Shaping a minibinder against an LpdD-like domain

The target was an LpdD-like chaperone-like domain-containing protein from a Spirochaetota bacterium. Its binding site was a largely nonpolar face of strands, bordered by loops and several glutamates.

Target sequence: MEIILAYRETKPYRIDVSVMEVGNEIIAIAEGGDKPHIGSIAIAVPCLSLRDNSSPSSTVSVYNFGGHKDDRIASPLADLIARALNRVTVVLAGIHIEHAEEQDIDGILAQMSEINKKIIRKLKNYKL

The starting design, a helical minibinder of 81 residues: NRVRRRLRALRRELEEVRERRAAAGSSARTRRKLNLLERLLDLLEYRVDEAEASGEASEEFYRFIERVLRLLGRAIEEVAQ

This is the structural model for those sequences.
């Protein structure tokens, strides 16, 4: 088991992402906000696009624990990693703010979108 | 149940690996890996406890948990090597 990447931001919201290689598969954790916990698990299985038989794609399955909507974090990250590395990827995600307003949720999702770009750029430099 | 047995087995295996690696002078990197694996087991066990107490542990729930536990088992074996 190797820790491929550990990425952290503290502003505007606290977000920690760890990416690990286990055998030929990937497990990642995205945590943040005021209370660390996990609200969703996503599993991405890499495949080739049906439109273009050479383009990377994935099939994503997701489970949200009761009352959580962290699938909006878990699913995109799992898909992106699985496509970038051509490996089955499991993501555990939970980013929560006490008394969150709509602006906080939108801000977290925007921040994660930018973090995902940085993660993918770093993973392209990872030795296969 | 099977998930509970698997969680207990993995925690015992993790403890054994931690003890053996400590006796051999484990590195800071090895300790970080073991700590991360323990945290993952704690997070999963918390969710299993919650789902079973609330009566919300469906077949789909257990399939997702078991898939993650299979990866954690492999990870513990790899750190043990």
């Amino acid at each position: 088991m190797e820790i491929i990447l550990a990425y952290r931001e503290t502003k505007p919201y606290r977000i920690d992402v760890s990416v690990m290689e286990v055998g030929n598969e990937i497990i990642a954790i995205a945590e943040g906000g005021d209370k660390p916990h996990i609200g969703s698990i996503a599993i991405a299985v890499p495949c080739l696009s049906l439109r273009d038989n050479s383009s990377p794609s994935s099939t994503v399955s997701v489970y949200n624990f009761g009352g959580h909507k962290d699938d909006r974090i878990a699913s995109p990250l799992a898909d992106l990693i699985a496509r970038a590395l051509n490996r089955v990827t499991v993501v555990l995600a939970g980013i929560h703010i006490e008394h969150a307003e709509e602006q906080d949720i939108d801000g977290i999702l925007a921040q994660m979108s930018e973090i995902n770009k940085k993660i993918i750029r770093k993973l392209k430099n990872y030795k296969l | 149940n099977r998930v509970r047995r698997r969680l207990r087995a993995l925690r015992r295996e993790l403890e054994e690996v931690r003890e053996r690696r400590a006796a051999a002078g484990s590195s800071a990197r090895t300790r970080r890996k073991l700590n991360l694996l323990e945290r993952l087991l704690d997070l999963l066990e918390y969710r299993v406890d919650e789902a079973e107490a609330s009566g919300e542990a469906s077949e789909e729930f257990y399939r997702f948990i078991e898939r993650v536990l299979r990866l954690l088992g492999r990870a513990i074996e790899e750190v043990a090597q």

The binder's second and third helices lay across the site. All structures and binding changes described here were computed, and none was confirmed by measurement.

The first trial swapped the binder's Arg74 to His, and the prediction was much weaker binding. Arg74, on the third helix, had rested against the target's Val22. The variant had no reliable pose, so its contacts were unknown, but a short ring may have been a poor substitute for arginine's long, flexible stem.

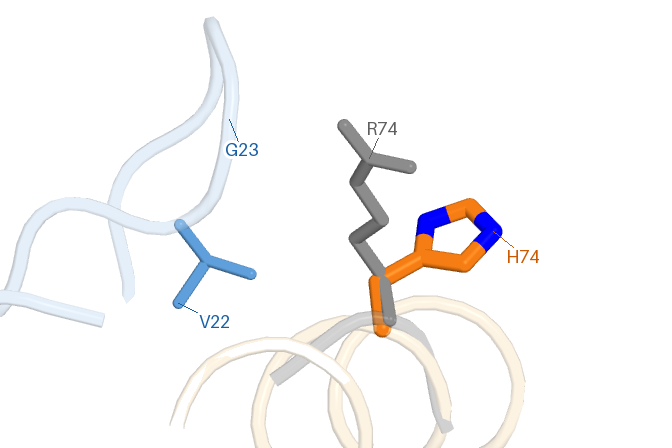
Arg74 to His near the target's Val22 and Gly23, with the old side chain gray, the new one orange and target residues blue. Throughout, dashed lines are the polar contacts of just the one model drawn; the text counts only contacts that most of the models share.

The binder was next altered by Lys33 to Leu, which greatly loosened its predicted grip. From the second helix, lysine had touched the target's Met1 and Ile3, hydrogen-bonded to the Met1 backbone and formed a salt bridge with Glu2. Leucine kept only the nonpolar contacts, and the binder's Arg29 also lost its bridge to Glu2. The charged tip probably mattered.

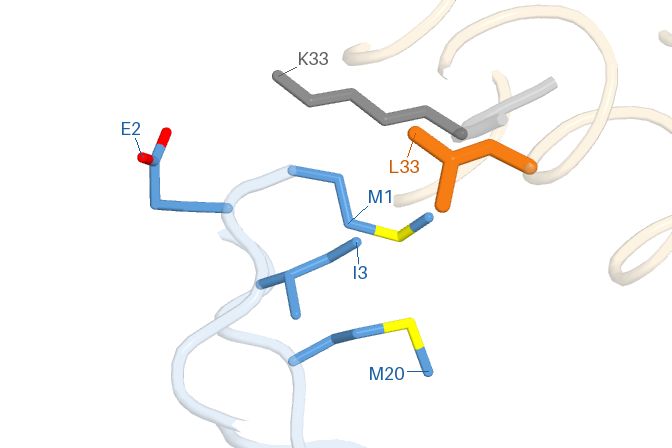
Lys33 to Leu, with the target's Met1, Glu2, Ile3 and Met20.

For Glu78 to Asp, computed binding was sharply down. On the third helix, glutamate had hydrogen-bonded to the backbone of the target's Met1 and Gly23 while lying against Met1 and Val22. Aspartate kept only the bond to Met1. With the same charge but one carbon fewer, it apparently could not span both loops.

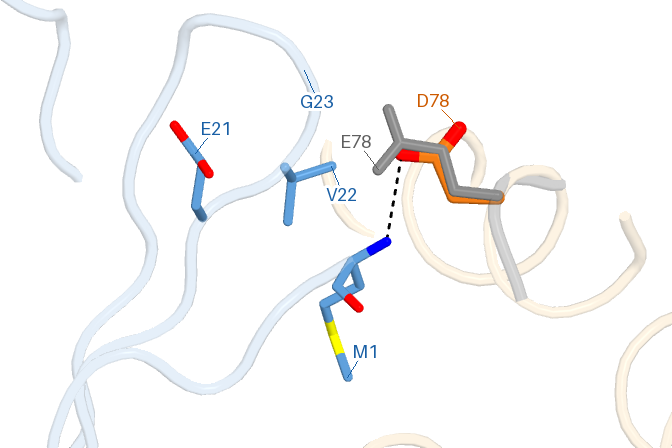
Glu78 to Asp, with the target's Met1, Glu21, Val22 and Gly23.

Lys33 to Gln was expected to weaken the complex considerably. Glutamine preserved the hydrogen bond and packing at the target's Met1, but gave up Ile3 and the salt bridge to Glu2. Leucine had also lost that bridge, which suggested a need for positive charge here.

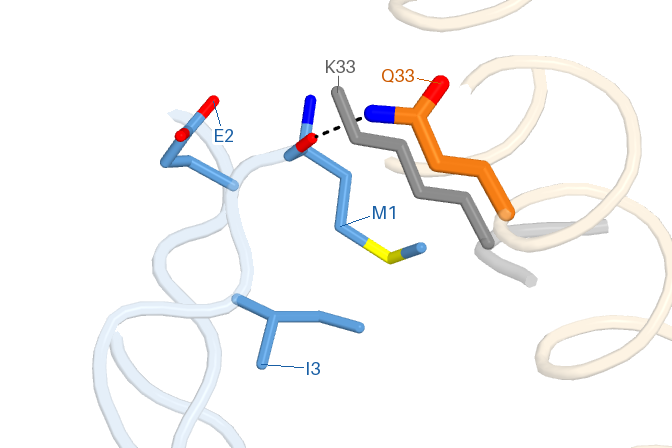
Lys33 to Gln beside the target's Met1, Glu2 and Ile3.

It seemed that Leu37 to Phe left predicted affinity far lower. The leucine, on the second helix, had packed against the target's Met1. No dependable placement emerged for the variant, perhaps because a rigid ring crowded this spot.

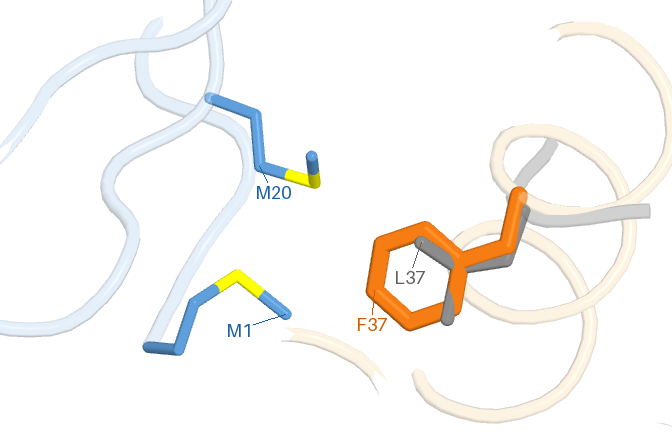
Leu37 to Phe near the target's Met1 and Met20.

Glu56 to Gln with Leu71 to Ile drew a much worse binding prediction. Binder position 56, in a loop, only grazed the target's Tyr63 with either residue. On the third helix, Leu71 had met the target's Val22, Glu25 and Val90, whereas isoleucine met Glu25 and Ile27. The salt bridge to Glu25 also passed from the binder's Arg67 to Arg74. Altered branching may have spoiled the fit, though the swaps were not tested apart.

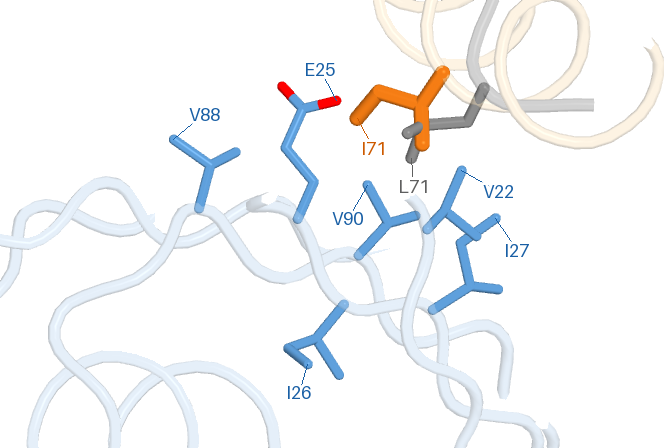
Leu71 to Ile among the target's Val22, Glu25, Ile27 and Val90.

Changing Ile65 to Val plainly tightened the binder's predicted grip. Isoleucine, on the third helix, had touched the target's Phe65, while valine made no lasting contact with the target. The contacts did not explain the gain. This variant became the best design so far, and Val65 was carried forward.

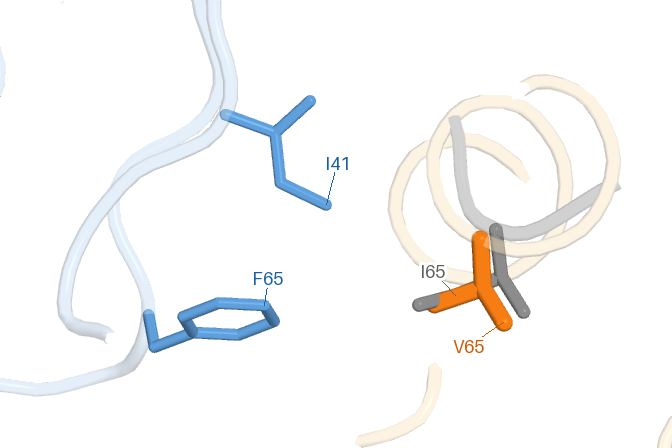
The binder's Ile65 to Val, with the target's Ile41 and Phe65.

With Leu40 to Met, modelled binding fell steeply. Leucine, on the second helix, had lain against the target's Ile29, and methionine reached Met20 and Ile27 as well. Meanwhile the binder's Val68 traded the target's Ile41 and Leu92 for Val90, and the binder's Phe64 lost Val62. The longer side chain seemed to win its contacts at the expense of packing on the third helix.

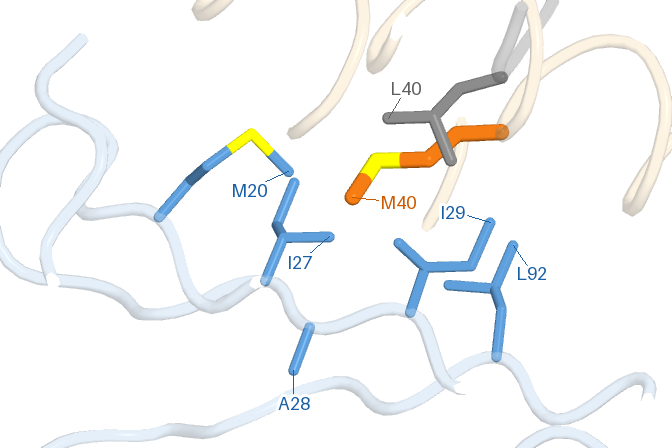
Leu40 to Met among the target's Met20, Ile27, Ile29 and Leu92.

Leu40 to Val together with Glu60 to Gln was expected to weaken the complex greatly. Valine still touched the target's Ile29, and glutamine, on the third helix, still met Tyr63. These unchanged partners offered no explanation. Reduced bulk at one position or lost charge at the other could have been responsible.

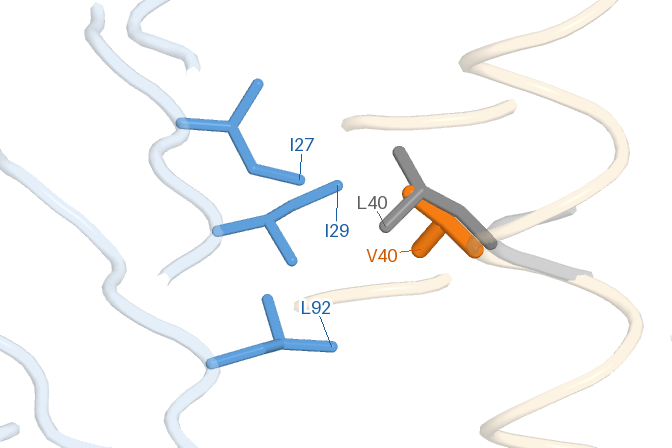
Leu40 to Val, with the target's Ile27, Ile29 and Leu92.

Leu40 to Asn appeared to leave computed affinity far lower. Where leucine had covered the target's Ile29, the variant could not be placed with confidence. Asparagine is similar in shape, but its amide would probably have lacked hydrogen-bond partners on this greasy patch.

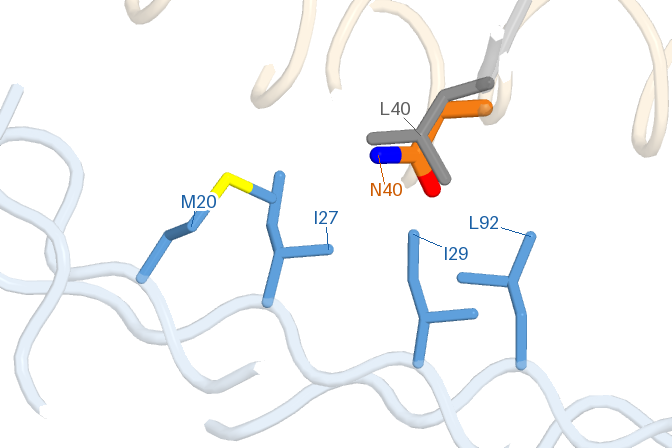
Leu40 to Asn near the target's Met20, Ile27, Ile29 and Leu92.

For Lys33 to Gly, the forecast was much worse binding. No trustworthy pose was found. Glycine removed the whole side chain that had engaged the target's Met1, Glu2 and Ile3, and it may also have made the helix less stable.

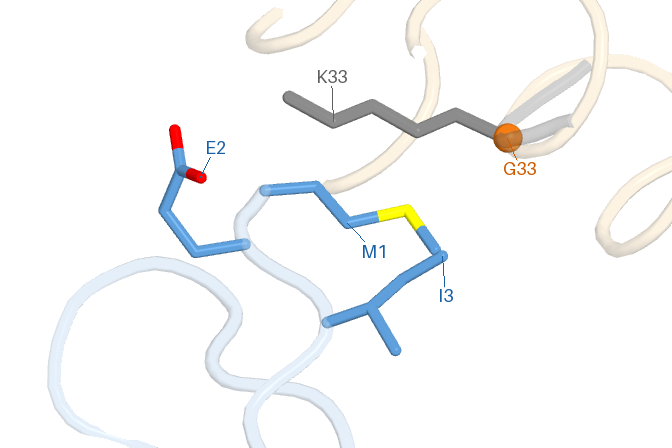
Lys33 to Gly, laid onto the earlier design's pose beside the target's Met1, Glu2 and Ile3.

The binder was then altered by Arg39 to Lys and Leu40 to Phe, and its modelled grip loosened greatly. These second-helix neighbours had supplied a salt bridge to the target's Glu31 and packing against Ile29, respectively. The variant's placement was uncertain. Lysine's shorter reach or the ring's bulk might have hurt, but neither was isolated.

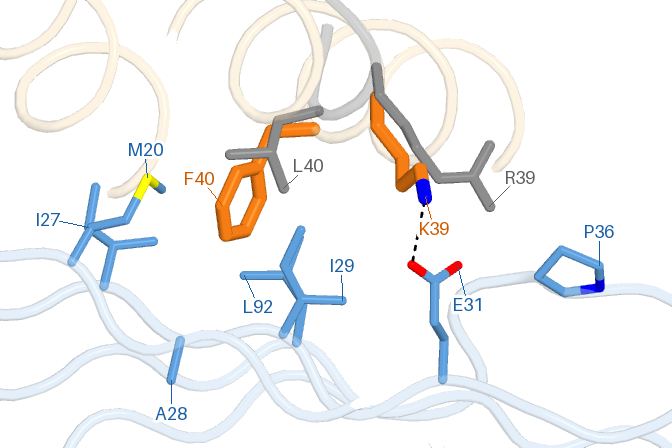
Leu40 to Phe and Arg39 to Lys, with target residues including Met20, Ile29, Glu31 and Pro36.

For Val68 to Asn, predicted binding was far down. The valine had pointed from the third helix toward the target's Ile41 and Leu92. The variant gave no reliable pose, plausibly because burying an amide among those hydrocarbon side chains was costly.

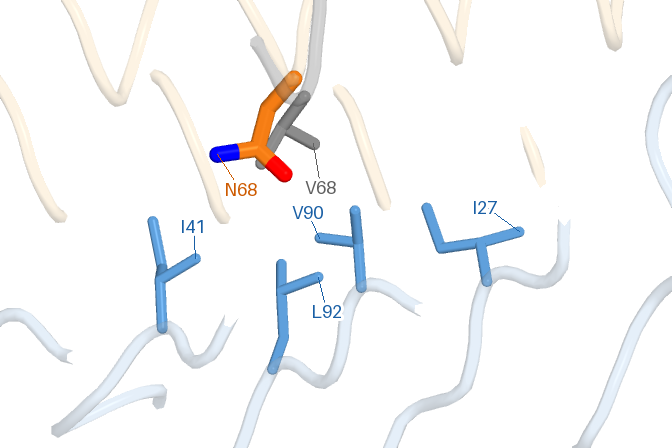
Val68 to Asn, laid onto the earlier design's pose near the target's Ile27, Ile41, Val90 and Leu92.

Phe64 to Leu with Glu78 to Val was expected to leave a much weaker complex. The third-helix ring had spread over the target's Ile41, Ile43, Ser61, Val62 and Tyr63, while Glu78 had bonded to the backbone of Met1 and Gly23. The new arrangement was unresolved. Leucine offers less surface and valine's side chain cannot hydrogen-bond, so either could have caused the loss.

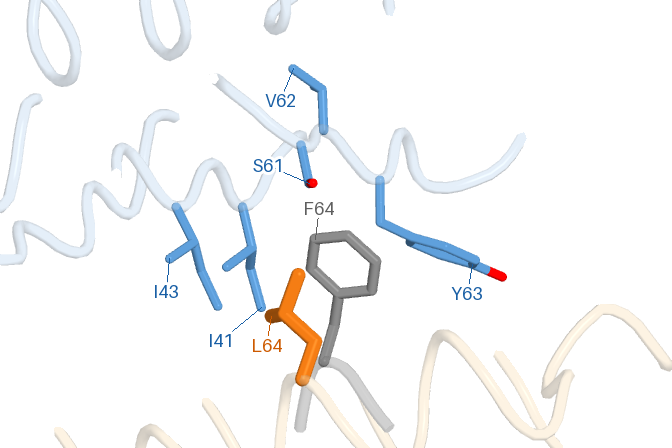
Phe64 to Leu, with the target's Ile41, Ile43, Ser61, Val62 and Tyr63.

Glu60 to Phe seemed to leave predicted affinity much lower. Both side chains packed against the target's Tyr63. Elsewhere the binder's Arg47 gained a hydrogen bond to the target's His37, while Lys33 and Val68 lost touch with the target's Ile3 and Leu92, respectively. The ring may have shifted the binder, though the cause remained unclear.

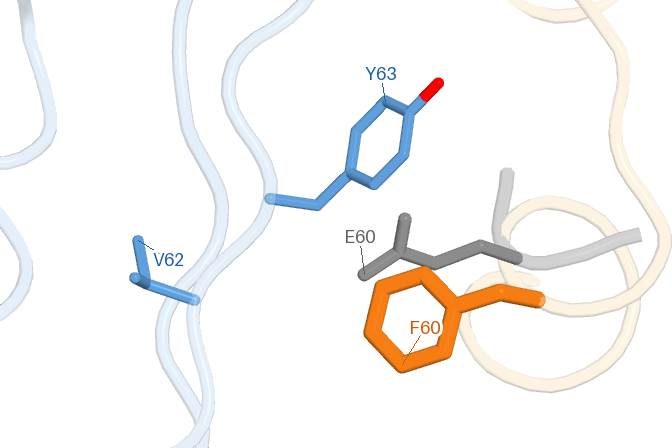
Glu60 to Phe beside the target's Val62 and Tyr63.

Glu59 to Pro with Phe61 to Met drew a plainly better binding prediction. Binder position 59 had no steady contact with the target before or after, and methionine met the target's Tyr63 and Phe65 just as phenylalanine had. The contacts left the gain unexplained. Proline may have suited the start of the third helix, or flexible methionine may have settled better against the two rings. Both swaps were carried forward in what was now the best design so far.

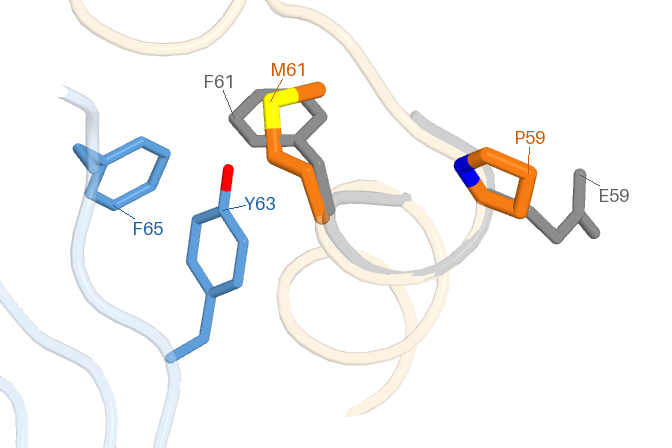
Phe61 to Met and Glu59 to Pro, with the target's Tyr63 and Phe65.

The binder was altered by Leu14 to Ala and Val68 to Ala, and its predicted grip stayed about the same. Position 14, on the first helix, had no lasting target contact either way. Ala68 gave up valine's packing on the target's Ile41 and Leu92 and only brushed Ile27, Val90 and Leu92. However, the binder's Leu40, Val65 and Leu71 picked up the target's Leu92, Phe65 and Ile27, respectively, perhaps compensating. Position 68 seemed to tolerate shrinking better than polarity. Neither swap was kept.

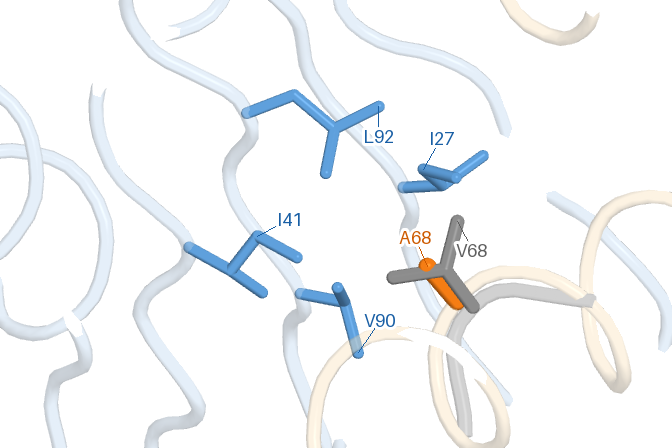
Val68 to Ala among the target's Ile27, Ile41, Val90 and Leu92.

The best design overall carried Glu59 to Pro, Phe61 to Met and Ile65 to Val. It was predicted to bind far better than the start, with a confidently modelled interface.

Final sequence: NRVRRRLRALRRELEEVRERRAAAGSSARTRRKLNLLERLLDLLEYRVDEAEASGEASPEMYRFVERVLRLLGRAIEEVAQ

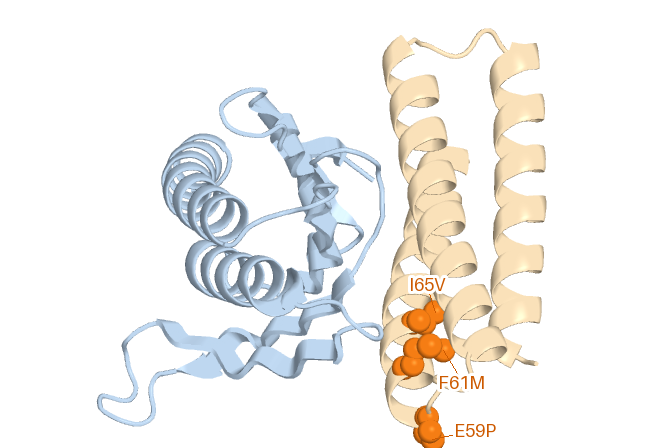
The final complex, with the target pale blue, the binder pale orange and the side chains that differ from the start as orange spheres.

Taken together, the predictions favored long, charged side chains at the target's first residues: the binder's Lys33 for Glu2 and the Met1 backbone, Glu78 for the Met1 and Gly23 backbone, and Arg74 alongside Val22. Across the nonpolar face they favored leucine at binder positions 37 and 40, and a small nonpolar residue at 68. The binder's Phe64 and Leu71 also carried packing, and its Arg39 bridged to the target's Glu31, although these were changed only in pairs. The binder's Arg47, bonded to the target's Ile38 and His68, and Arg67, paired with Glu25, were never swapped.

Near the target's Tyr63 and Phe65, the predictions favored keeping the binder's Glu60 and using Val65, along with Pro59 and Met61 as a pair. They argued against shortening or neutralizing the charged anchors, placing amides at positions 40 or 68, and adding rings at 37 or 60. Extra contacts alone did not ensure better predicted binding.